Reading the interface between a nanobody and an OmpH family protein

The target, a bacterial OmpH family outer membrane protein: MKRVLMMLFLAGGLNLGYTLNAATAIGVISLEKVYNGYWKTDVENKKLKTKQEEALERIKKLEESLRKEGTVLGNMIKAMQDPRLAAAERSKRQQQVQTKQKELQQMQDAIRGFRERTQKDLELDMRKAREQIMEEIQQIVSAEAKKRKLNLVLDHAARSAAIAPIVIFTDGENDLTEQVLRQLNLSDPKKGSGGDKDK

The starting nanobody, numbered sequentially along its chain: EVQLVESGGGLVQPGGSLRLSCAASGRTSRIPVYGWFRQAPGKGRELVASINVRDGSTYYPDSVEGRFTISRDNAKRMVYLQMNSLRAEDTAVYYCAADNFPPRWDLFMYWGQGTQVTVSS

Predicted complex (target, then binder):
Amino acid sequence: MKRVLMMLFLAGGLNLGYTLNAATAIGVISLEKVYNGYWKTDVENKKLKTKQEEALERIKKLEESLRKEGTVLGNMIKAMQDPRLAAAERSKRQQQVQTKQKELQQMQDAIRGFRERTQKDLELDMRKAREQIMEEIQQIVSAEAKKRKLNLVLDHAARSAAIAPIVIFTDGENDLTEQVLRQLNLSDPKKGSGGDKDK
Amino acid sequence: EVQLVESGGGLVQPGGSLRLSCAASGRTSRIPVYGWFRQAPGKGRELVASINVRDGSTYYPDSVEGRFTISRDNAKRMVYLQMNSLRAEDTAVYYCAADNFPPRWDLFMYWGQGTQVTVSS
């Protein structure tokens, strides 16, 4: 008798469940929290920071060399202006000054080109790393949304081009943030195979 | 897409004050984080202040806490660093920076050219 009553309740519950599932099921997430909490974000940011610091230090050293050569040029100009110089000697020194000025201009142009290329390459590297991490996040979000039978997931921290929030209201139902972050960080090599940072 | 131009650097005596300015232009509407960095001779770049314009939160390392203040004027698209009680060790090139993702590790995508601050008697 107890088995028959349980089967009747289950059959009634299934009919009620169909009615409750008629509406669209929507989830929300904070992509910012997930991105910043993912272990791979820290790894990639450290690599990019090191690359940026090395590139900027190379530029700084090149600029220091340019300033030293500018001082040499200034001394050459001062020596050329000595009123005791014969006209032929002054002319020779003026030619040397003109040659040095051209060399400094070429050096300045090369440094400018290197700085511009370096900044563009770093910007591209940062965007590529961020896009790859976001793609991994989206894969986990999609898997979790399918598991929960959600039709749509919105970033509740997103803003439009007009700075207005895109999600104006949420009651927090189907918030995927913490579960997605936990799933992403299961692959953390420091946690999965004796890579505990306390060791 | 974002351009940053610093100004306001110069020579100041110990105990003095300076205010640095950073003019931001381009696609700044989606930039939630601005920061100031400095680089002393022979050292790496150090974050000295940041501000999140979404919630107004700020950060300062211990070396400048209580002496430096970051602020933002959204209407003028300006970021400021007020530096008070300056010391010789504050001598550095100061850089304005911005990012469209709040960084956890002072890594910023956009940088200015820098402005020199020298604290000397």

All structures and binding effects here are model predictions, not experimental measurements.

Trial 1. Q: What happens with R54Y+D106S+L107Y, which changes the binder's CDR2 and CDR3 loops? A: Predicted binding is weaker. Binder Arg54 and Asp106 form salt bridges with target Glu32 and Lys49, and Leu107 rests against target Asn45, Leu48 and Met126. The variant has no reliable placement on the target. Losing the charge pairs or crowding the leucine's site could each be responsible. The starting sequence remains the working design.

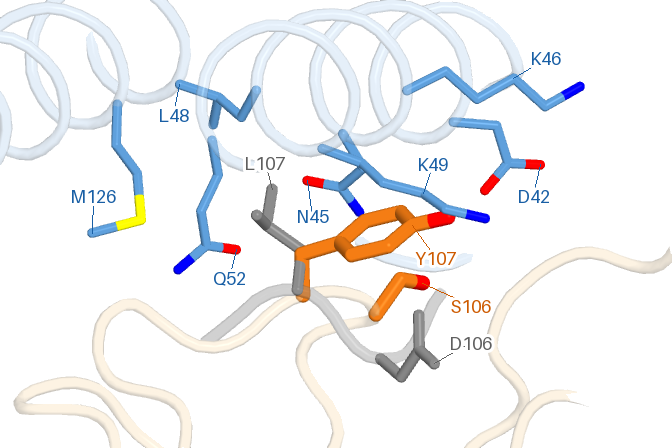
L107Y and D106S near target Asn45, Leu48, Lys49 and Met126, with old side chains gray, new ones orange and target residues blue. In every panel, a dashed line is a polar contact in that particular model; the text follows the consensus of the predictions, so the two can differ.

Trial 2. Q: How does Y110R alone, in CDR3, fare? A: The predicted effect is negative. Binder Tyr110 hydrogen-bonds to target Arg127, and with arginine there the model finds no convincing complex. A positive charge beside a target arginine is a plausible cause, as is the loss of the aromatic ring. The tyrosine stays.

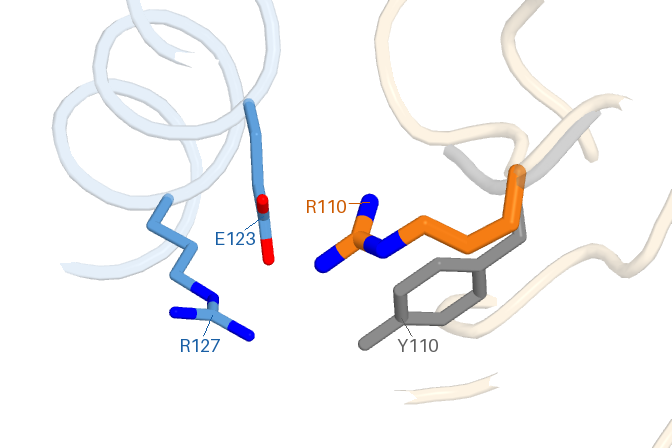
Y110R, overlaid on the earlier pose, near target Glu123 and Arg127.

Trial 3. Q: What follows from P102I+R104K+L107P, all in CDR3? A: The modelled interaction gets weaker, and the mutations are dropped. Binder Pro102 lies against target Glu32 and makes a backbone hydrogen bond to Asn36, while binder Arg104 pairs with target Asp42. No dependable binding mode emerges. Proline at 107 could bend the loop and shrink its contact with target Leu48 and Met126, but this trial cannot separate the changes.

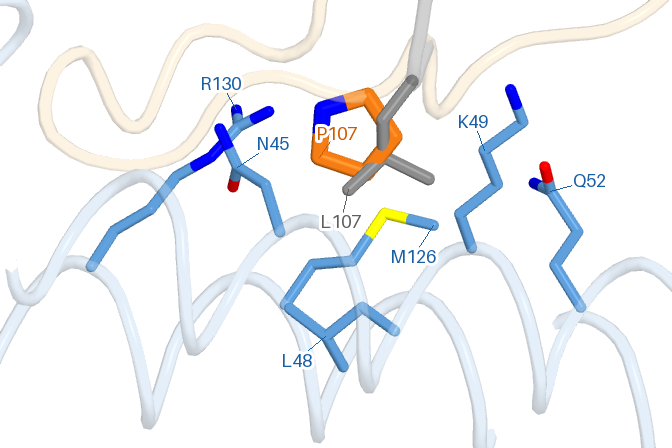
L107P, overlaid on the earlier pose, near target Asn45, Leu48 and Met126.

Trial 4. Q: And N100D+R104K+L107Y, in the same loop? A: This variant is less likely to bind, by the model, and is set aside. Binder Asn100 only grazes target Arg130. Aspartate might complement that arginine, and lysine keeps the charge facing target Asp42, yet the variant's position is uncertain. The bulky binder Tyr107, shared with trial 1, is a suspect, though it has not been tested alone.

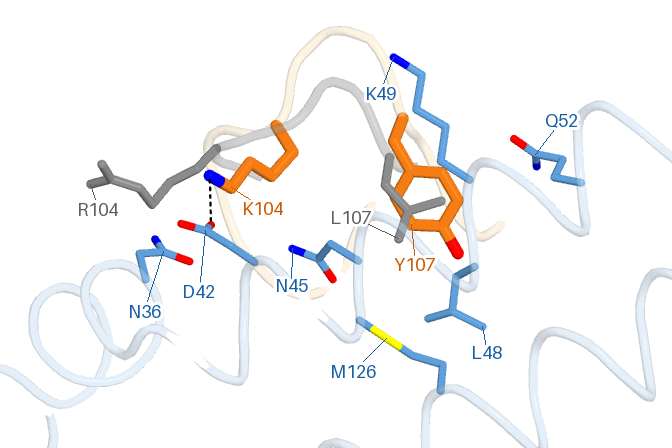
L107Y and R104K near target Asp42, Asn45, Leu48 and Met126.

Trial 5. Q: What does the CDR3 pair F101L+D106N do? A: The nanobody is predicted to bind more weakly. Binder Phe101 sits against target Tyr35 and Met134, and leucine offers them a smaller surface. Asparagine at 106 keeps roughly the shape of aspartate but lacks the charge that attracts target Lys49. Either loss may matter, since no trustworthy complex is available to inspect. The working design is unchanged.

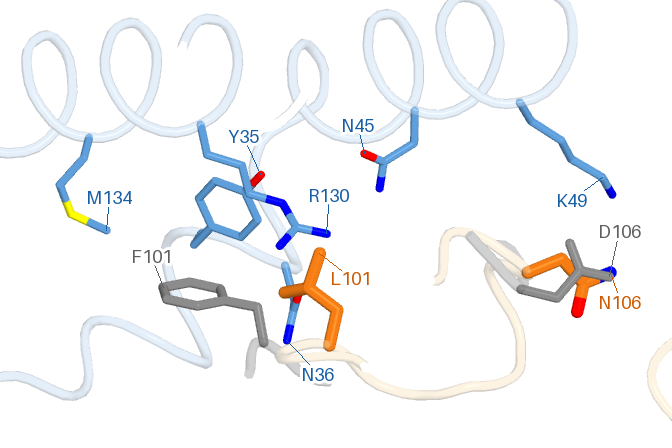
F101L and D106N, overlaid on the earlier pose, near target Tyr35, Lys49 and Met134.

Trial 6. Q: How does the binder respond to leucines in CDR2 and CDR3, R54L+F108L? A: Predicted binding weakens, so neither is kept. Binder Arg54 has mixed surroundings, attracted to target Glu32 but close to the like-charged Arg159. Leucine removes both the attraction and the repulsion. Binder Phe108 hardly reaches target Met126, though it might support the loop. The variant cannot be placed with confidence, leaving the cause open.

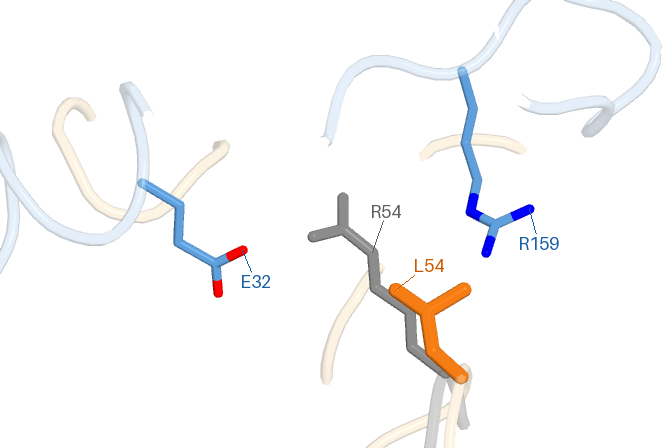
R54L, overlaid on the earlier pose, near target Glu32 and Arg159.

Trial 7. Q: What if one CDR3 side chain is removed and another enlarged, with W105G+L107F? A: The predicted effect is negative, and the working design stands. Binder Trp105 hydrogen-bonds to target Asp42 and lies against both it and Asn45. Glycine cannot supply those side-chain contacts, while phenylalanine brings a rigid ring into the space Leu107 fills. With no settled binding mode, neither mutation can be singled out.

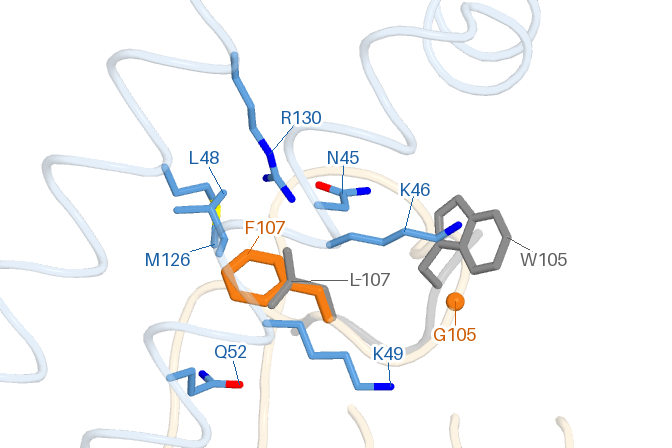
L107F and W105G near target Asn45, Leu48 and Met126.

Trial 8. Q: What comes of S29F+P102I, in CDR1 and CDR3? A: Predicted binding is stronger, and this becomes the working design. Binder Ser29 brushes target Ala161 and Ile163, but Phe29 makes no consistent contact here. Binder Ile102 touches target Glu32 and Asn36 more lightly than proline did. The new contacts are in the binder's framework: Arg45 meets target Glu53, including through a backbone hydrogen bond, and Tyr95 leans on target Leu56. The gain may therefore reflect a shift in how the whole nanobody sits.

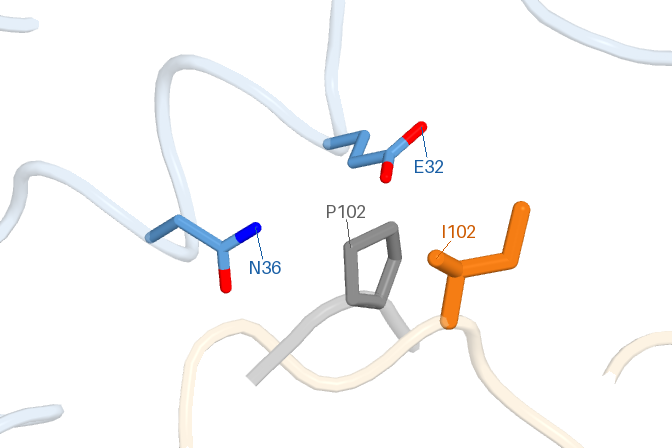
P102I near target Glu32 and Asn36.

Trial 9. Q: How does R54V+W105Y+L107V, in CDR2 and CDR3, compare with that design? A: It is much less likely to bind, by the model, and is discarded. In the working design, binder Arg54 is near target Arg159, Trp105 rests on target Asn45, and Leu107 touches target Asn45, Leu48, Lys49 and Met126. Every replacement is smaller, and no credible complex results. Valine may be too short at 107, and any relief of repulsion at 54 evidently does not compensate for what is lost.

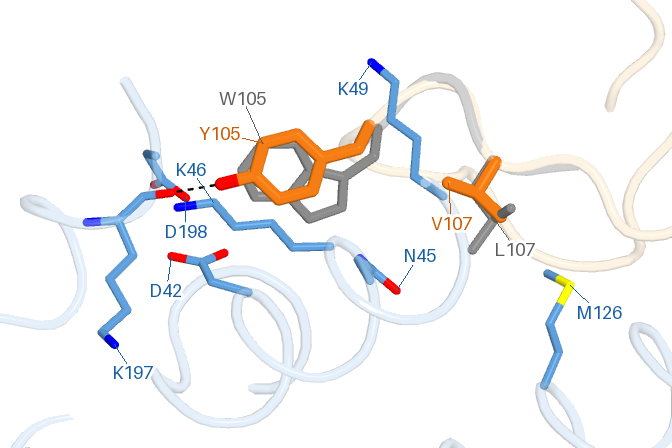
L107V and W105Y near target Asp42, Asn45, Lys49 and Met126.

Trial 10. Q: What is the effect of P32S+F101I+R104K, in CDR1 and CDR3? A: The modelled interaction gets stronger, and all three mutations join the working design. Binder Ile101 keeps phenylalanine's contacts with target Tyr35 and Arg130 and adds target Glu32. Binder Lys104 still lies against target Asn36 and gains a backbone hydrogen bond to it, but lacks arginine's salt bridge to Asp42 here. Binder position 32 has no lasting contact before or after, and the framework contacts gained in trial 8 disappear. A better fit around target Tyr35 and Asn36 is a possible reason, but the credit belongs to the set.

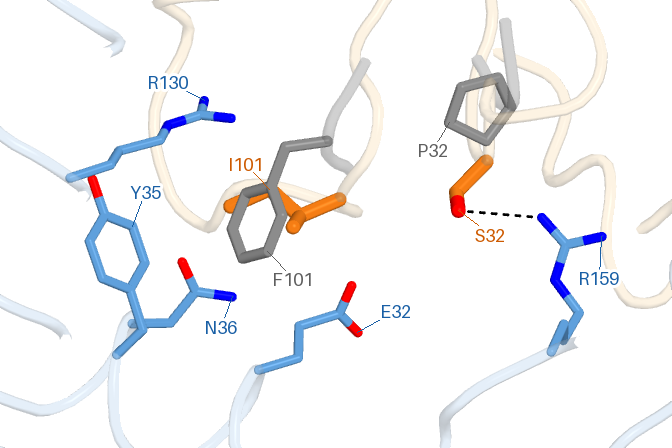
F101I and P32S near target Glu32, Tyr35, Asn36 and Arg130.

Trial 11. Q: What about D99E+L107F, which enlarges two CDR3 side chains? A: Predicted binding is far weaker, and both are rejected. Binder Asp99 forms a salt bridge with target Arg130. Glutamate keeps the charge but extends its reach, which could spoil the geometry. Phenylalanine again replaces the leucine beside target Leu48 and Met126, and as in trial 7 the model offers no firm placement.

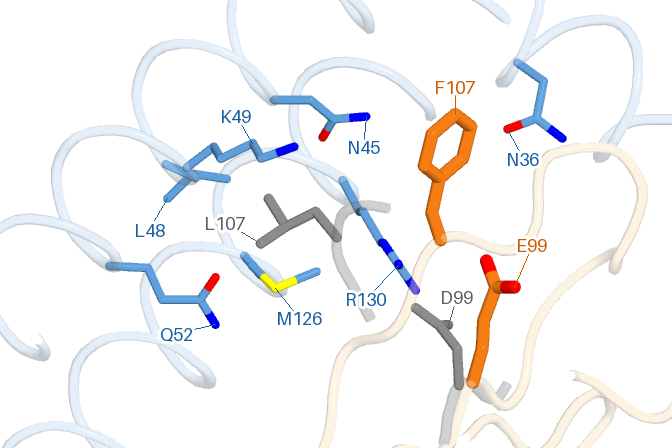
L107F and D99E, overlaid on the earlier pose, near target Leu48, Met126 and Arg130.

Trial 12. Q: What does L107S do on its own? A: The predicted effect is strongly negative, so leucine stays. Binder Leu107 nestles against target Asn45, Leu48 and Met126, and the serine variant has no reliable binding mode. This isolates the position: a small polar side chain probably leaves the nonpolar surfaces of target Leu48 and Met126 uncovered.

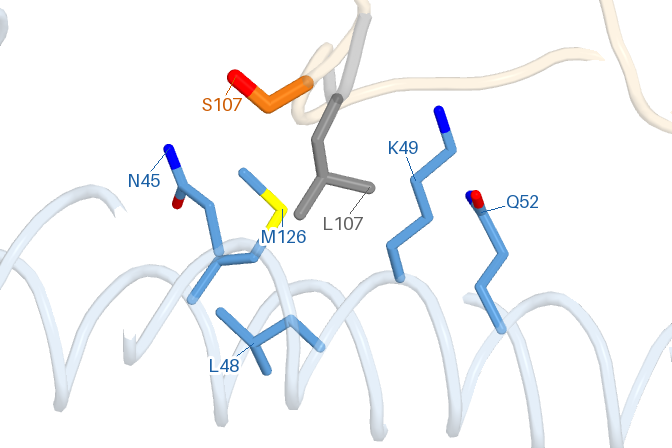
L107S, overlaid on the earlier pose, near target Asn45, Leu48 and Met126.

Trial 13. Q: What does W105G do on its own? A: The nanobody is predicted to bind more tightly, and the mutation enters the working design. Binder Trp105 hydrogen-bonds to target Asp42 and presses against Asp42 and Asn45, whereas Gly105 has no persistent target contact. The contacts do not explain the gain, though glycine may let the loop settle more easily. The result casts suspicion on L107F in trial 7, although the surrounding sequence differed then.

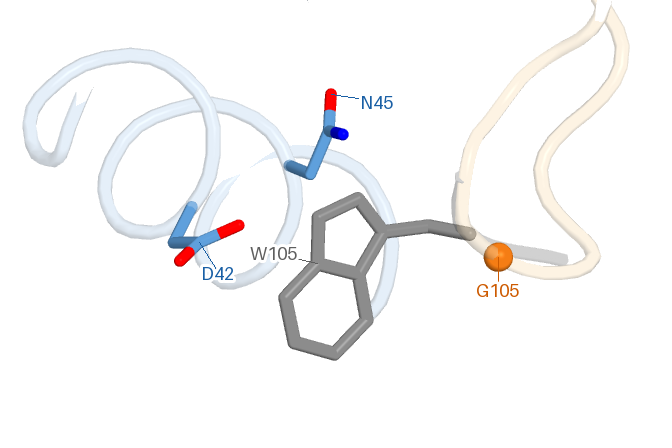
W105G near target Asp42 and Asn45.

Trial 14. Q: How does V53T+I102V+L107W, in CDR2 and CDR3, turn out? A: The modelled interaction gets much weaker, and nothing is carried forward. Binder Val53 only skims target Arg159. Ile102 hydrogen-bonds to target Glu32 and Asn36 through the backbone, which valine could in principle also do. The variant's placement is unresolved, and the most drastic change, tryptophan beside target Leu48 and Met126, seems the likeliest cause.

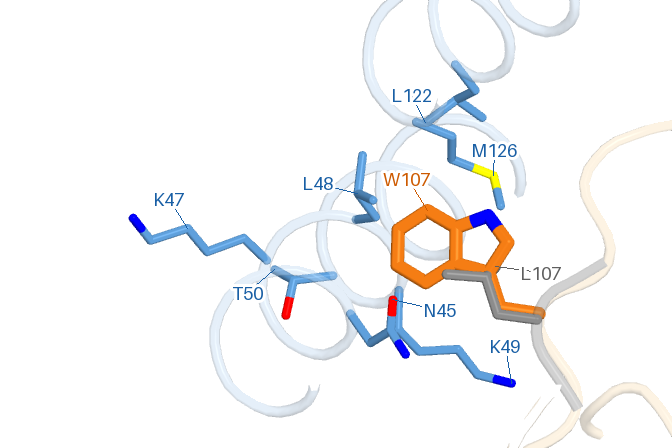
L107W, overlaid on the earlier pose, near target Asn45, Leu48, Leu122 and Met126.

Trial 15. Q: What happens with the CDR3 neighbours F108Y+M109P? A: Predicted binding falls sharply, leaving the working design as it is. Binder Phe108 has only a glancing contact with target Met126, but Met109 stretches across target Glu123, Met126 and Arg130. No convincing complex is found. Proline lacks methionine's reach and constrains the backbone, which could explain the loss, though the added hydroxyl at 108 may contribute.

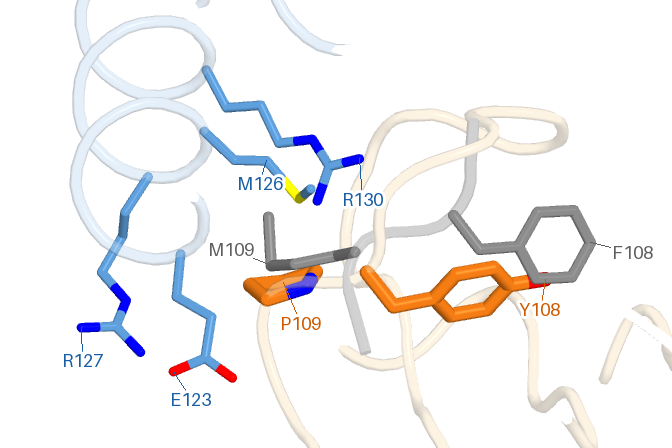
M109P and F108Y near target Glu123, Met126, Arg127 and Arg130.

Trial 16. Q: What does L107W do without other mutations? A: The variant is far less likely to bind, by the model, and is not kept. Leucine's fit against target Asn45, Leu48 and Met126 gives way to an uncertain placement. Tryptophan is hydrophobic but probably too large for this site, and it could by itself account for trial 14.

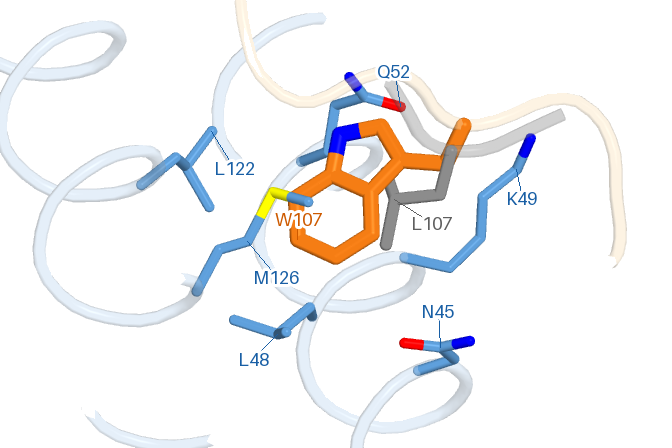
L107W alone, overlaid on the earlier pose, near target Asn45, Leu48, Gln52 and Met126.

The best design overall comes from trial 13 and carries S29F+P32S+F101I+P102I+R104K+W105G. It is predicted to bind far more tightly than the starting nanobody, with moderate confidence in the modelled interface.

Its sequence is: EVQLVESGGGLVQPGGSLRLSCAASGRTFRISVYGWFRQAPGKGRELVASINVRDGSTYYPDSVEGRFTISRDNAKRMVYLQMNSLRAEDTAVYYCAADNIIPKGDLFMYWGQGTQVTVSS

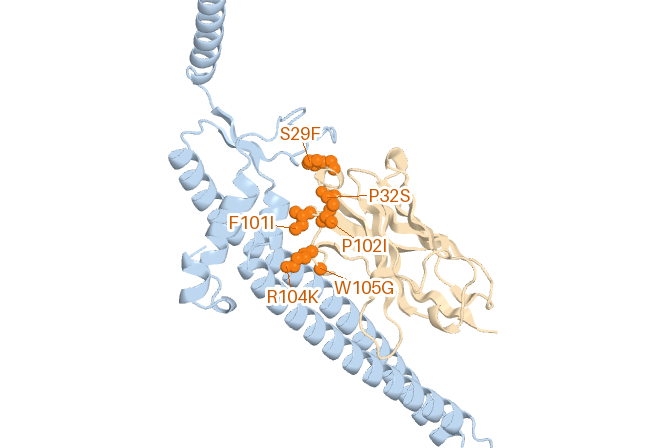
The whole final complex, with the target pale blue, the binder pale orange and side chains that differ from the start as orange spheres.

What does this target want from a binder? The predictions favor a CDR3 that fits closely against its helices. The clearest preference is for leucine at binder position 107, a medium-sized nonpolar side chain against target Asn45, Leu48 and Met126. Long, flexible binder Met109 covers target Glu123, Met126 and Arg130. Branched Ile101 lies against target Glu32, Tyr35 and Arg130, while Ile102 makes backbone hydrogen bonds to target Glu32 and Asn36. Position 105 does better as glycine than as tryptophan, despite giving up contacts.

Complementary charges surround this packing in the final model: binder Asp99 pairs with target Arg130, binder Arg54 with target Glu32, and binder Lys104 now pairs with target Asp42. These positions changed only alongside others, so their individual value is less certain. At the edges, binder Phe29 now touches target Ala161, Arg45 meets target Leu56, Tyr110 rests on target Glu123, and Trp111 makes a backbone hydrogen bond to target Gln119.

The predictions argue against a small polar or bulky aromatic side chain at 107, where every replacement tried was part of a weaker predicted binder. They also disfavor arginine at 110, near target Arg127, and, more tentatively, proline at 109 or the loss of Arg54.